Scientist: The target is a WXG100 family type VII secretion target from Streptosporangiaceae: MREIDISFRDFDTAVSELRRLSDTMHGHTTALQADLSATEDSWGSGEFGSEAGAMYRGLVERLLAKGHGIADGYGAVSEQVRGMSGDYRGAEHASEQAVEAIERLL

The starting design is an 88-residue minibinder: MKKEKKKHVEELMKRVDNDLDDDEFDDIVKILIAFLELFIIAFGGGGGNPEDVVKLYEKNKKIISERVREVHKAPKKVKEVLDKLAKD

Computed backbone of the complex, before any changes:
Amino acid sequence: MREIDISFRDFDTAVSELRRLSDTMHGHTTALQADLSATEDSWGSGEFGSEAGAMYRGLVERLLAKGHGIADGYGAVSEQVRGMSGDYRGAEHASEQAVEAIERLL
Amino acid sequence: MKKEKKKHVEELMKRVDNDLDDDEFDDIVKILIAFLELFIIAFGGGGGNPEDVVKLYEKNKKIISERVREVHKAPKKVKEVLDKLAKD
């Protein structure tokens, strides 16, 4: 198997796609927050409605935090793929420099 | 290096399955919808404004359902990106 047969174009594509998926997920989560906030007045002002609304809001906040957490996770995967690409390019470059340095000693 | 690339990508896919899974997200969605259903039963039986309660339920359920569908697409798309990278 040839080590230099790695397609860095595929890495760049994966990084970009994963970043886009992360951004899209953040967008969906933010839109969910805005849409649900628009219904806040519907819980009513009585004791039962106020208590139910507060409990629901707490659950919504947990959902939103999880949504953004998932999005951040996909962003982290994107950065790990970027780091992998850099590592492979660095290893390839170091190998080329080592060969060149040896050749200079002749 | 191609073998090492496959190993690293497979480790990332395991992290997506184990750490970035949306199981907790799905559980919270189920709890929210169940909460809305209990609220409409309790509030309607308690003499609240039925029209406002039904509107609250229908609007929130629709909003959550639409966004949940988008959230469920992302893990599959992430795995597809990583699978393609691992094959090359």

Where do they meet?

Colleague: All structures and binding outcomes here are computed, not measured. The binder's three helices cover a long, largely hydrophobic helical surface. Its first helix lies near target Q80, M84 and Y88, its second runs from target F48 to I70, and its third follows target W43 back to D10.

Scientist: How would you describe the impact of L56->Y on binding?

Colleague: Strongly negative, the predictions say. Binder L56 sits in the third helix against target S42 and W43. With tyrosine, no reliable bound arrangement emerges, so I can only infer that the ring is too bulky. Leucine stays.

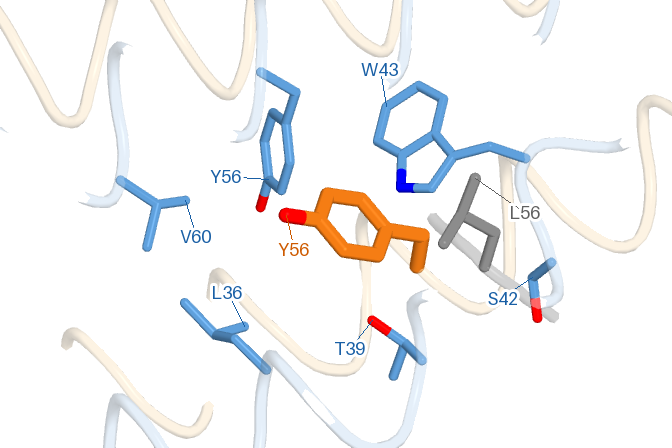
L56->Y overlaid on the earlier design's pose near target S42 and W43, with the old side chain gray, the new one orange and target residues blue. Throughout, dashed lines are the polar contacts of just the one model drawn; the discussion ignores those that don't recur across predictions.

Scientist: Does binding survive R67->Y intact?

Colleague: Yes, and it is predicted to improve greatly. The third-helix arginine touches target L32, hydrogen-bonds to H28 and forms a salt bridge with D35. Tyrosine gives up both polar links, rests against target H28, T29 and L32, and hydrogen-bonds to T29. A rigid ring with a polar tip probably suits this partly nonpolar patch better than a flexible charge. This becomes the best design so far.

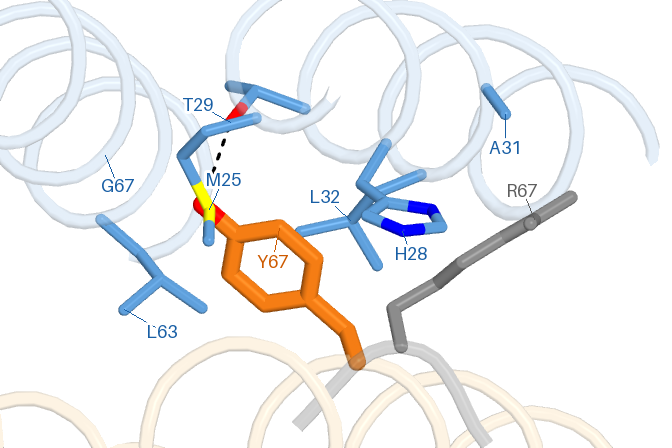
R67->Y beside target H28, T29 and L32.

Scientist: Does the R15->K variant weaken or strengthen the association with the target?

Colleague: Neither, in the predictions. The first-helix arginine only grazes target Q80, and lysine lies more fully against it, with the same charge and no evident benefit. Arginine stays.

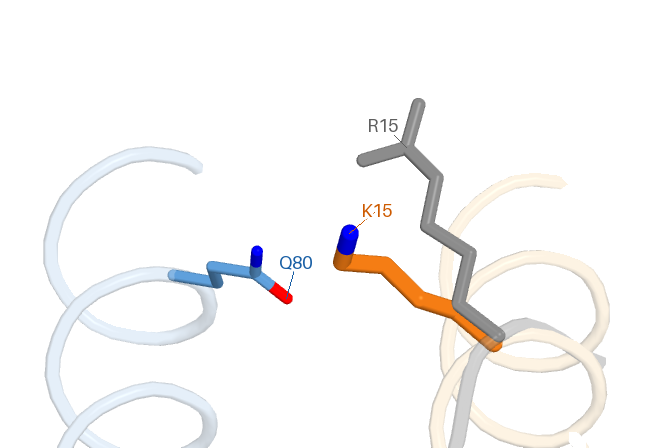
R15->K beside target Q80.

Scientist: What is the impact of L36->R + A74->L + L85->Q?

Colleague: Most likely very negative. Binder L36 contacts target W43 and Y56, which arginine abandons. Binder L74 adds target M25 to alanine's contact with Y74. Binder Q85 hydrogen-bonds to the backbone of target D10 and reaches A14, but loses F11 and V81. Replacing two leucines with polar side chains could be costly, though no single mutation can be blamed. None is kept.

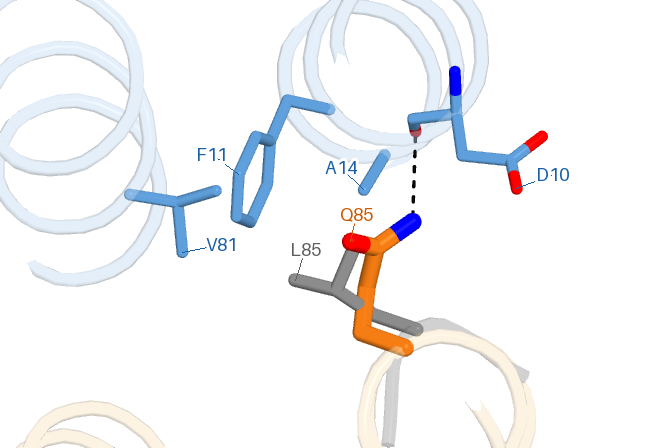
L85->Q among target D10, F11, A14 and V81.

Scientist: Does binding hold up under V78->A?

Colleague: Yes, and the modelled binding improves. Valine in the third helix touches target L18 and Y74, while alanine keeps only Y74. Nearby, binder A74 gains target L21 and M25, so the smaller side chain may let the helix settle more snugly. This is now the best design so far.

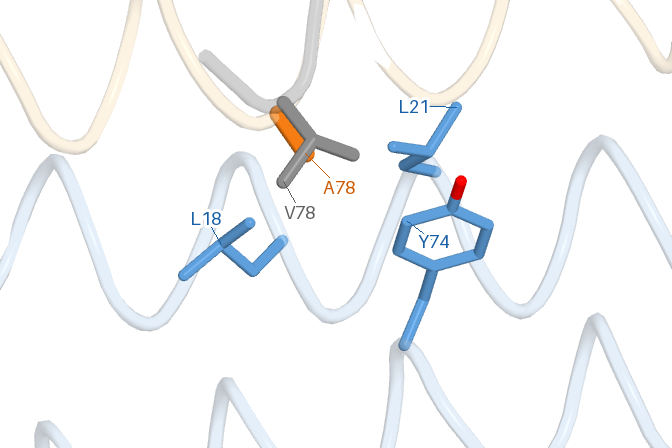
V78->A near target L18, L21 and Y74.

Scientist: Does L82->R weaken or strengthen the association?

Colleague: It is predicted to weaken it. Binder L82 just brushes target L18, V77 and V81, and arginine finds no lasting partner. Those nonpolar neighbours presumably offer nothing to compensate a charge. Leucine stays.

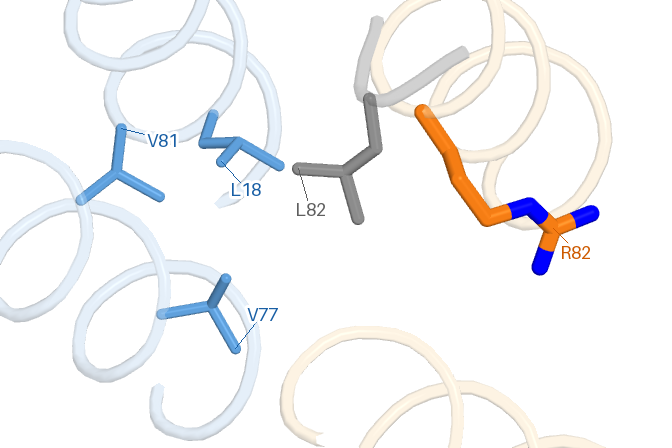
L82->R near target L18, V77 and V81.

Scientist: How would you describe the impact of Y67->N + E70->T + L82->Y?

Colleague: Severely negative, most likely, and no dependable complex is predicted. The variant removes the binder's ring from target H28, T29 and L32, shortens another side chain touching H28, and enlarges the leucine near target V77. Losing Y67 is a plausible cause given its earlier benefit, but the effects can't be separated. All three are dropped.

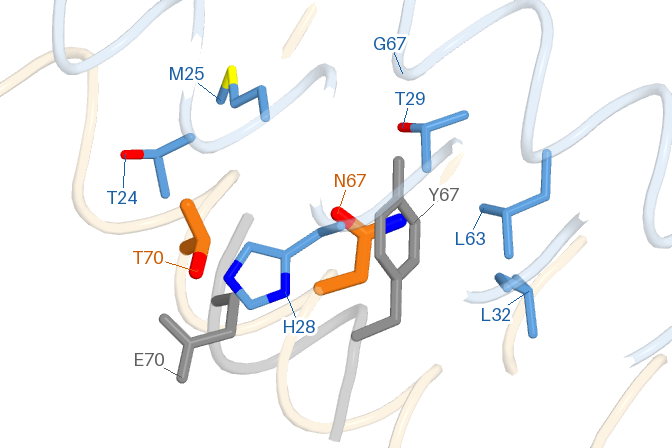
Y67->N + E70->T near target H28, T29 and L32.

Scientist: Does binding survive K77->E intact?

Colleague: Yes, intact, according to the predictions. Lysine and glutamate both lean on target L21 from the third helix, suggesting that their carbon stems matter more than their charge. Lysine stays.

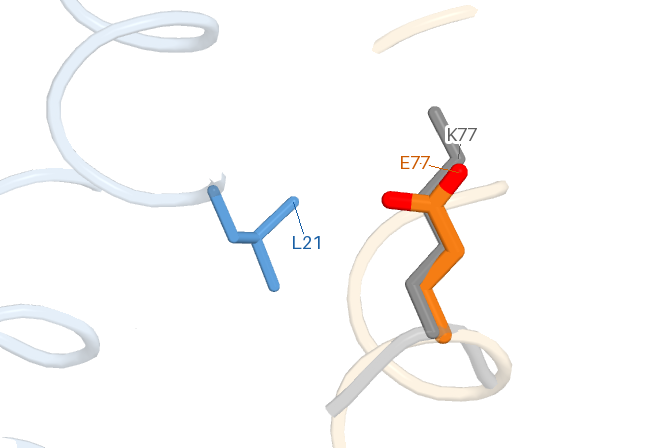
K77->E beside target L21.

Scientist: And does K77->R weaken or strengthen the association?

Colleague: It is expected to do neither. Arginine keeps target L21 and adds a salt bridge with E17. Exposed salt bridges often gain little because water competes for both charges, which would fit this position's indifference to charge. Lysine again stays.

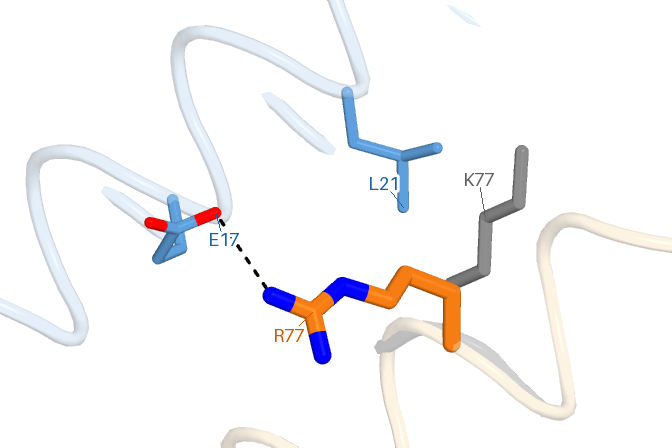
K77->R beside target E17 and L21.

Scientist: What impact does I28->W + L36->Y + V81->I have on binding?

Colleague: Negative, most likely. Binder I28 lies against target R62 and L63, whereas tryptophan hardly reaches L63. Tyrosine at binder position 36 loses leucine's contact with target Y56. Binder I81 meets target A14, E17 and L18, just as valine does. The two aromatics may fit poorly, though neither is tested alone. The variant is set aside.

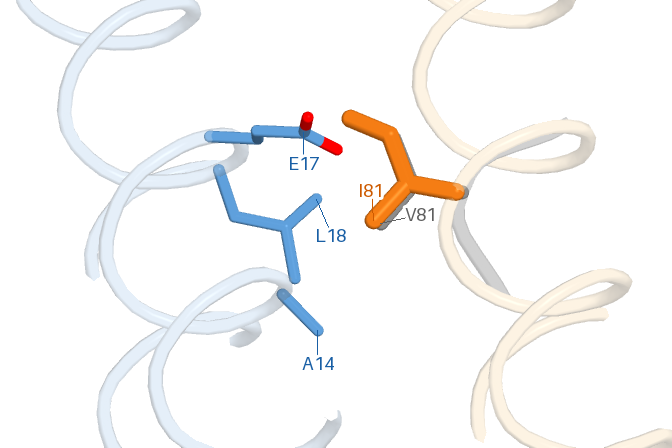
V81->I against target A14, E17 and L18.

Scientist: Does binding come through D19->L + F43->Y + V81->T intact?

Colleague: Yes, and it improves in the predictions. Binder D19 has no steady partner, while leucine covers target G73 and Y74, taking over from binder L20. Binder R15 and V16 also gain target V77. Tyrosine at binder position 43 loosens phenylalanine's contact with target F48. Binder T81, similar in shape to valine, keeps target A14, E17 and L18 and adds a hydrogen bond to E17. The new nonpolar contacts and that bond could both help. All three carry forward in the best design so far.

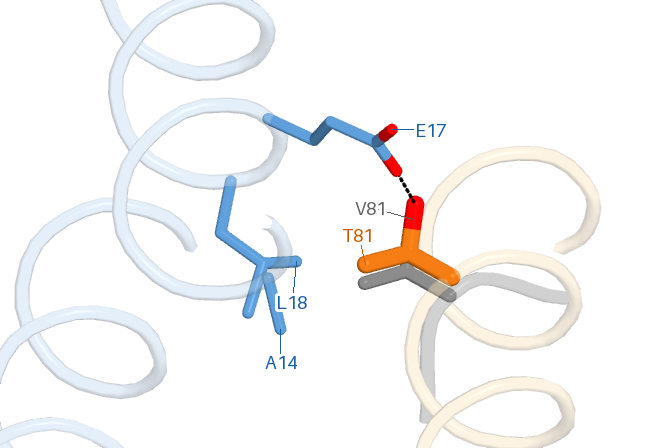
V81->T against target A14, E17 and L18.

Scientist: Does the F35->Y variant weaken or strengthen the association?

Colleague: Neither, as modelled. Both rings nestle among target W43, A52, M55, Y56 and L59 from the second helix. The hydroxyl adds a hydrogen bond to the backbone of target A52, perhaps only repaying the cost of shedding water. Phenylalanine stays.

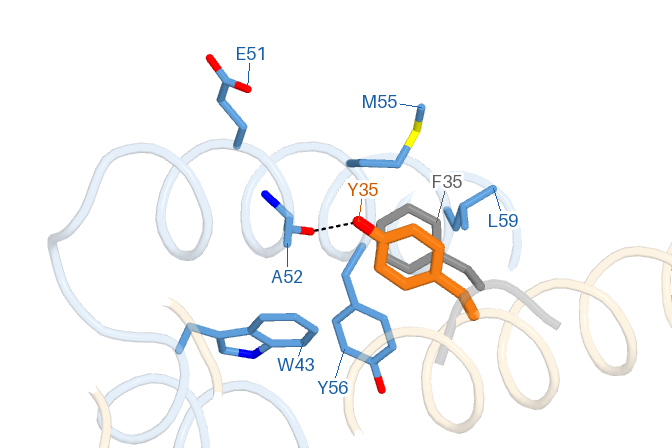
F35->Y among target W43, A52, M55, Y56 and L59.

Scientist: How would you describe the impact of Y57->F + N60->D + A74->V?

Colleague: Negative, most likely. Binder F57 reaches target W43, where tyrosine has no steady contact. Binder D60 preserves asparagine's hydrogen bonds to target T39 and Y56, with less packing against Y56. Binder V74 touches target L21, M25 and Y74, like alanine. Further off, binder F35 loses target W43 and A52, but the contacts don't single out a cause. None is kept.

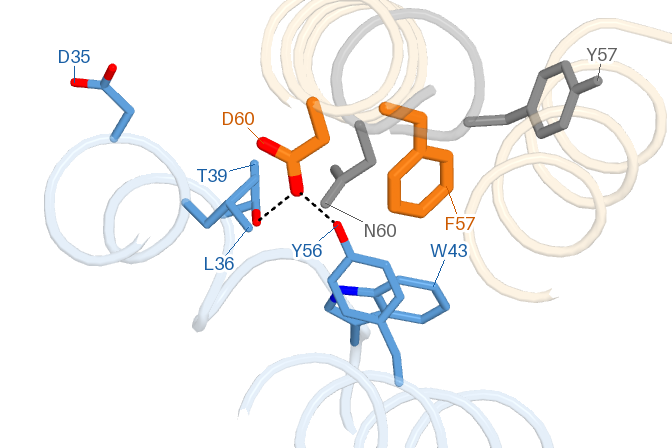
N60->D + Y57->F near target T39, W43 and Y56.

Scientist: Does binding survive K5->Q + Y57->F + N60->D?

Colleague: Yes, it is predicted to remain intact. Binder Q5 keeps target F11 but loses lysine's contact and backbone hydrogen bond with Y88. Binder F57 again reaches target W43, and binder D60 keeps its hydrogen bonds. Since that pair is tolerated here, A74->V is the likely liability in the previous variant, perhaps because branching crowds a close fit. The best design so far is unchanged.

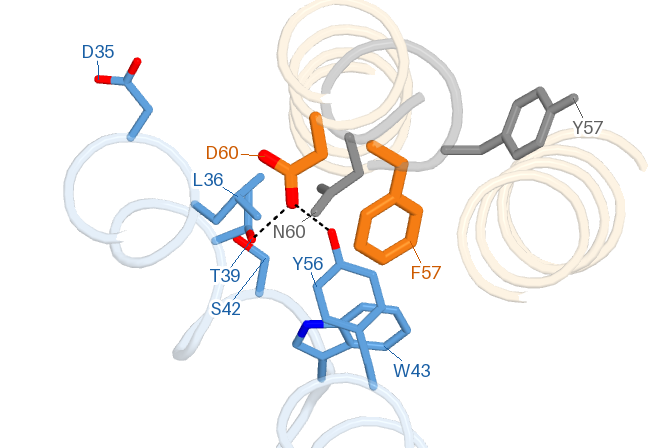
N60->D + Y57->F near target T39, S42, W43 and Y56.

Scientist: Does I28->T weaken or strengthen the association?

Colleague: Neither, by the predictions. Threonine keeps isoleucine's contacts with target R62 and L63, so a compact, branched side chain seems sufficient at this second-helix position. Isoleucine stays.

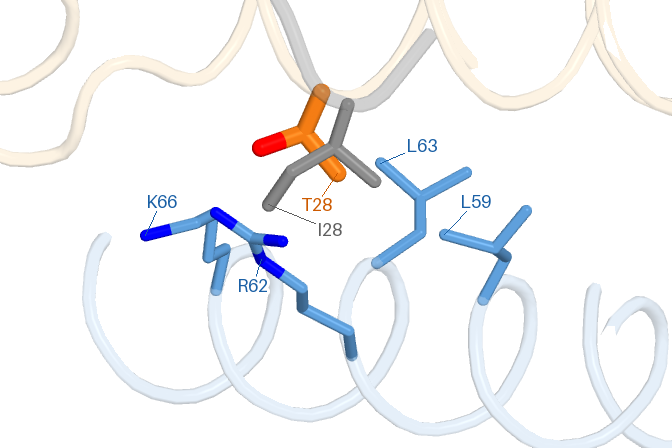
I28->T beside target R62 and L63.

Scientist: What is the impact of I63->S?

Colleague: Negligible, most likely. The third-helix isoleucine touches target D35 and L36. Serine loses target L36 but hydrogen-bonds to D35, apparently an even trade. Isoleucine stays.

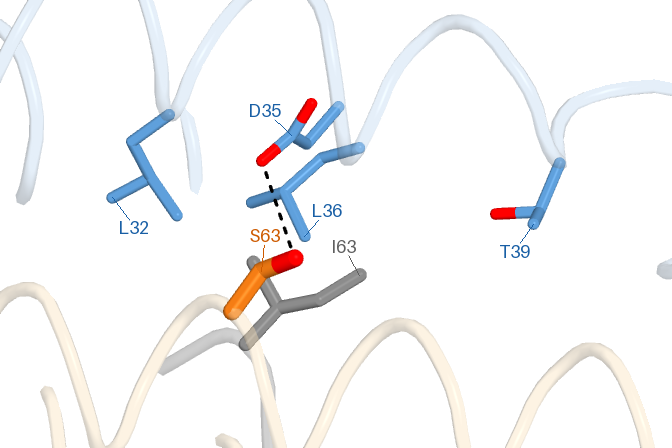
I63->S near target D35 and L36.

Scientist: Does binding survive R15->K in the current design?

Colleague: Yes, predicted binding is intact. Binder R15 now touches target V77 and Q80 and hydrogen-bonds to Q80. Lysine loses V77 but keeps both Q80 interactions, so either long, basic side chain seems to serve. Arginine stays.

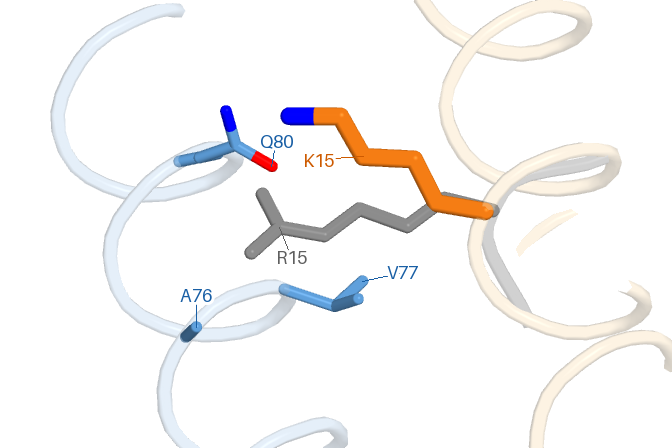
R15->K near target V77 and Q80.

Scientist: Which design is best overall?

Colleague: The one carrying D19->L + F43->Y + R67->Y + V78->A + V81->T, with a confidently modelled interface and far better predicted binding than the start: MKKEKKKHVEELMKRVDNLLDDDEFDDIVKILIAFLELFIIAYGGGGGNPEDVVKLYEKNKKIISEYVREVHKAPKKAKETLDKLAKD

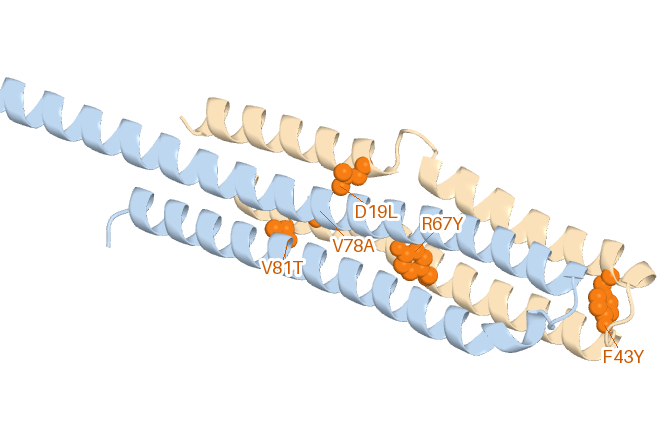
The final complex, target pale blue and binder pale orange, with side chains that differ from the start as orange spheres.

Scientist: What does this target want from a binder?

Colleague: The predictions favor a hydrophobic second helix, with binder L32, F35, L36 and F39 covering the target surface from W43 to L63. On the third helix, they favor leucine at 56, hydrogen bonding from 60 to target T39 and Y56, and especially tyrosine at 67 against target H28, T29 and L32. Alanine suits binder position 78 and probably 74. Binder L19 and T81 are favored as part of a group with Y43.

Binder positions 15 and 77 tolerate other long, charged side chains, and 28 and 63 accept small polar ones, but an extra hydrogen bond or salt bridge does not guarantee a gain. The predictions argue against tyrosine at binder position 56 and arginine at 82 and, less certainly, against branching at 74, tryptophan at 28, and arginine or tyrosine at 36.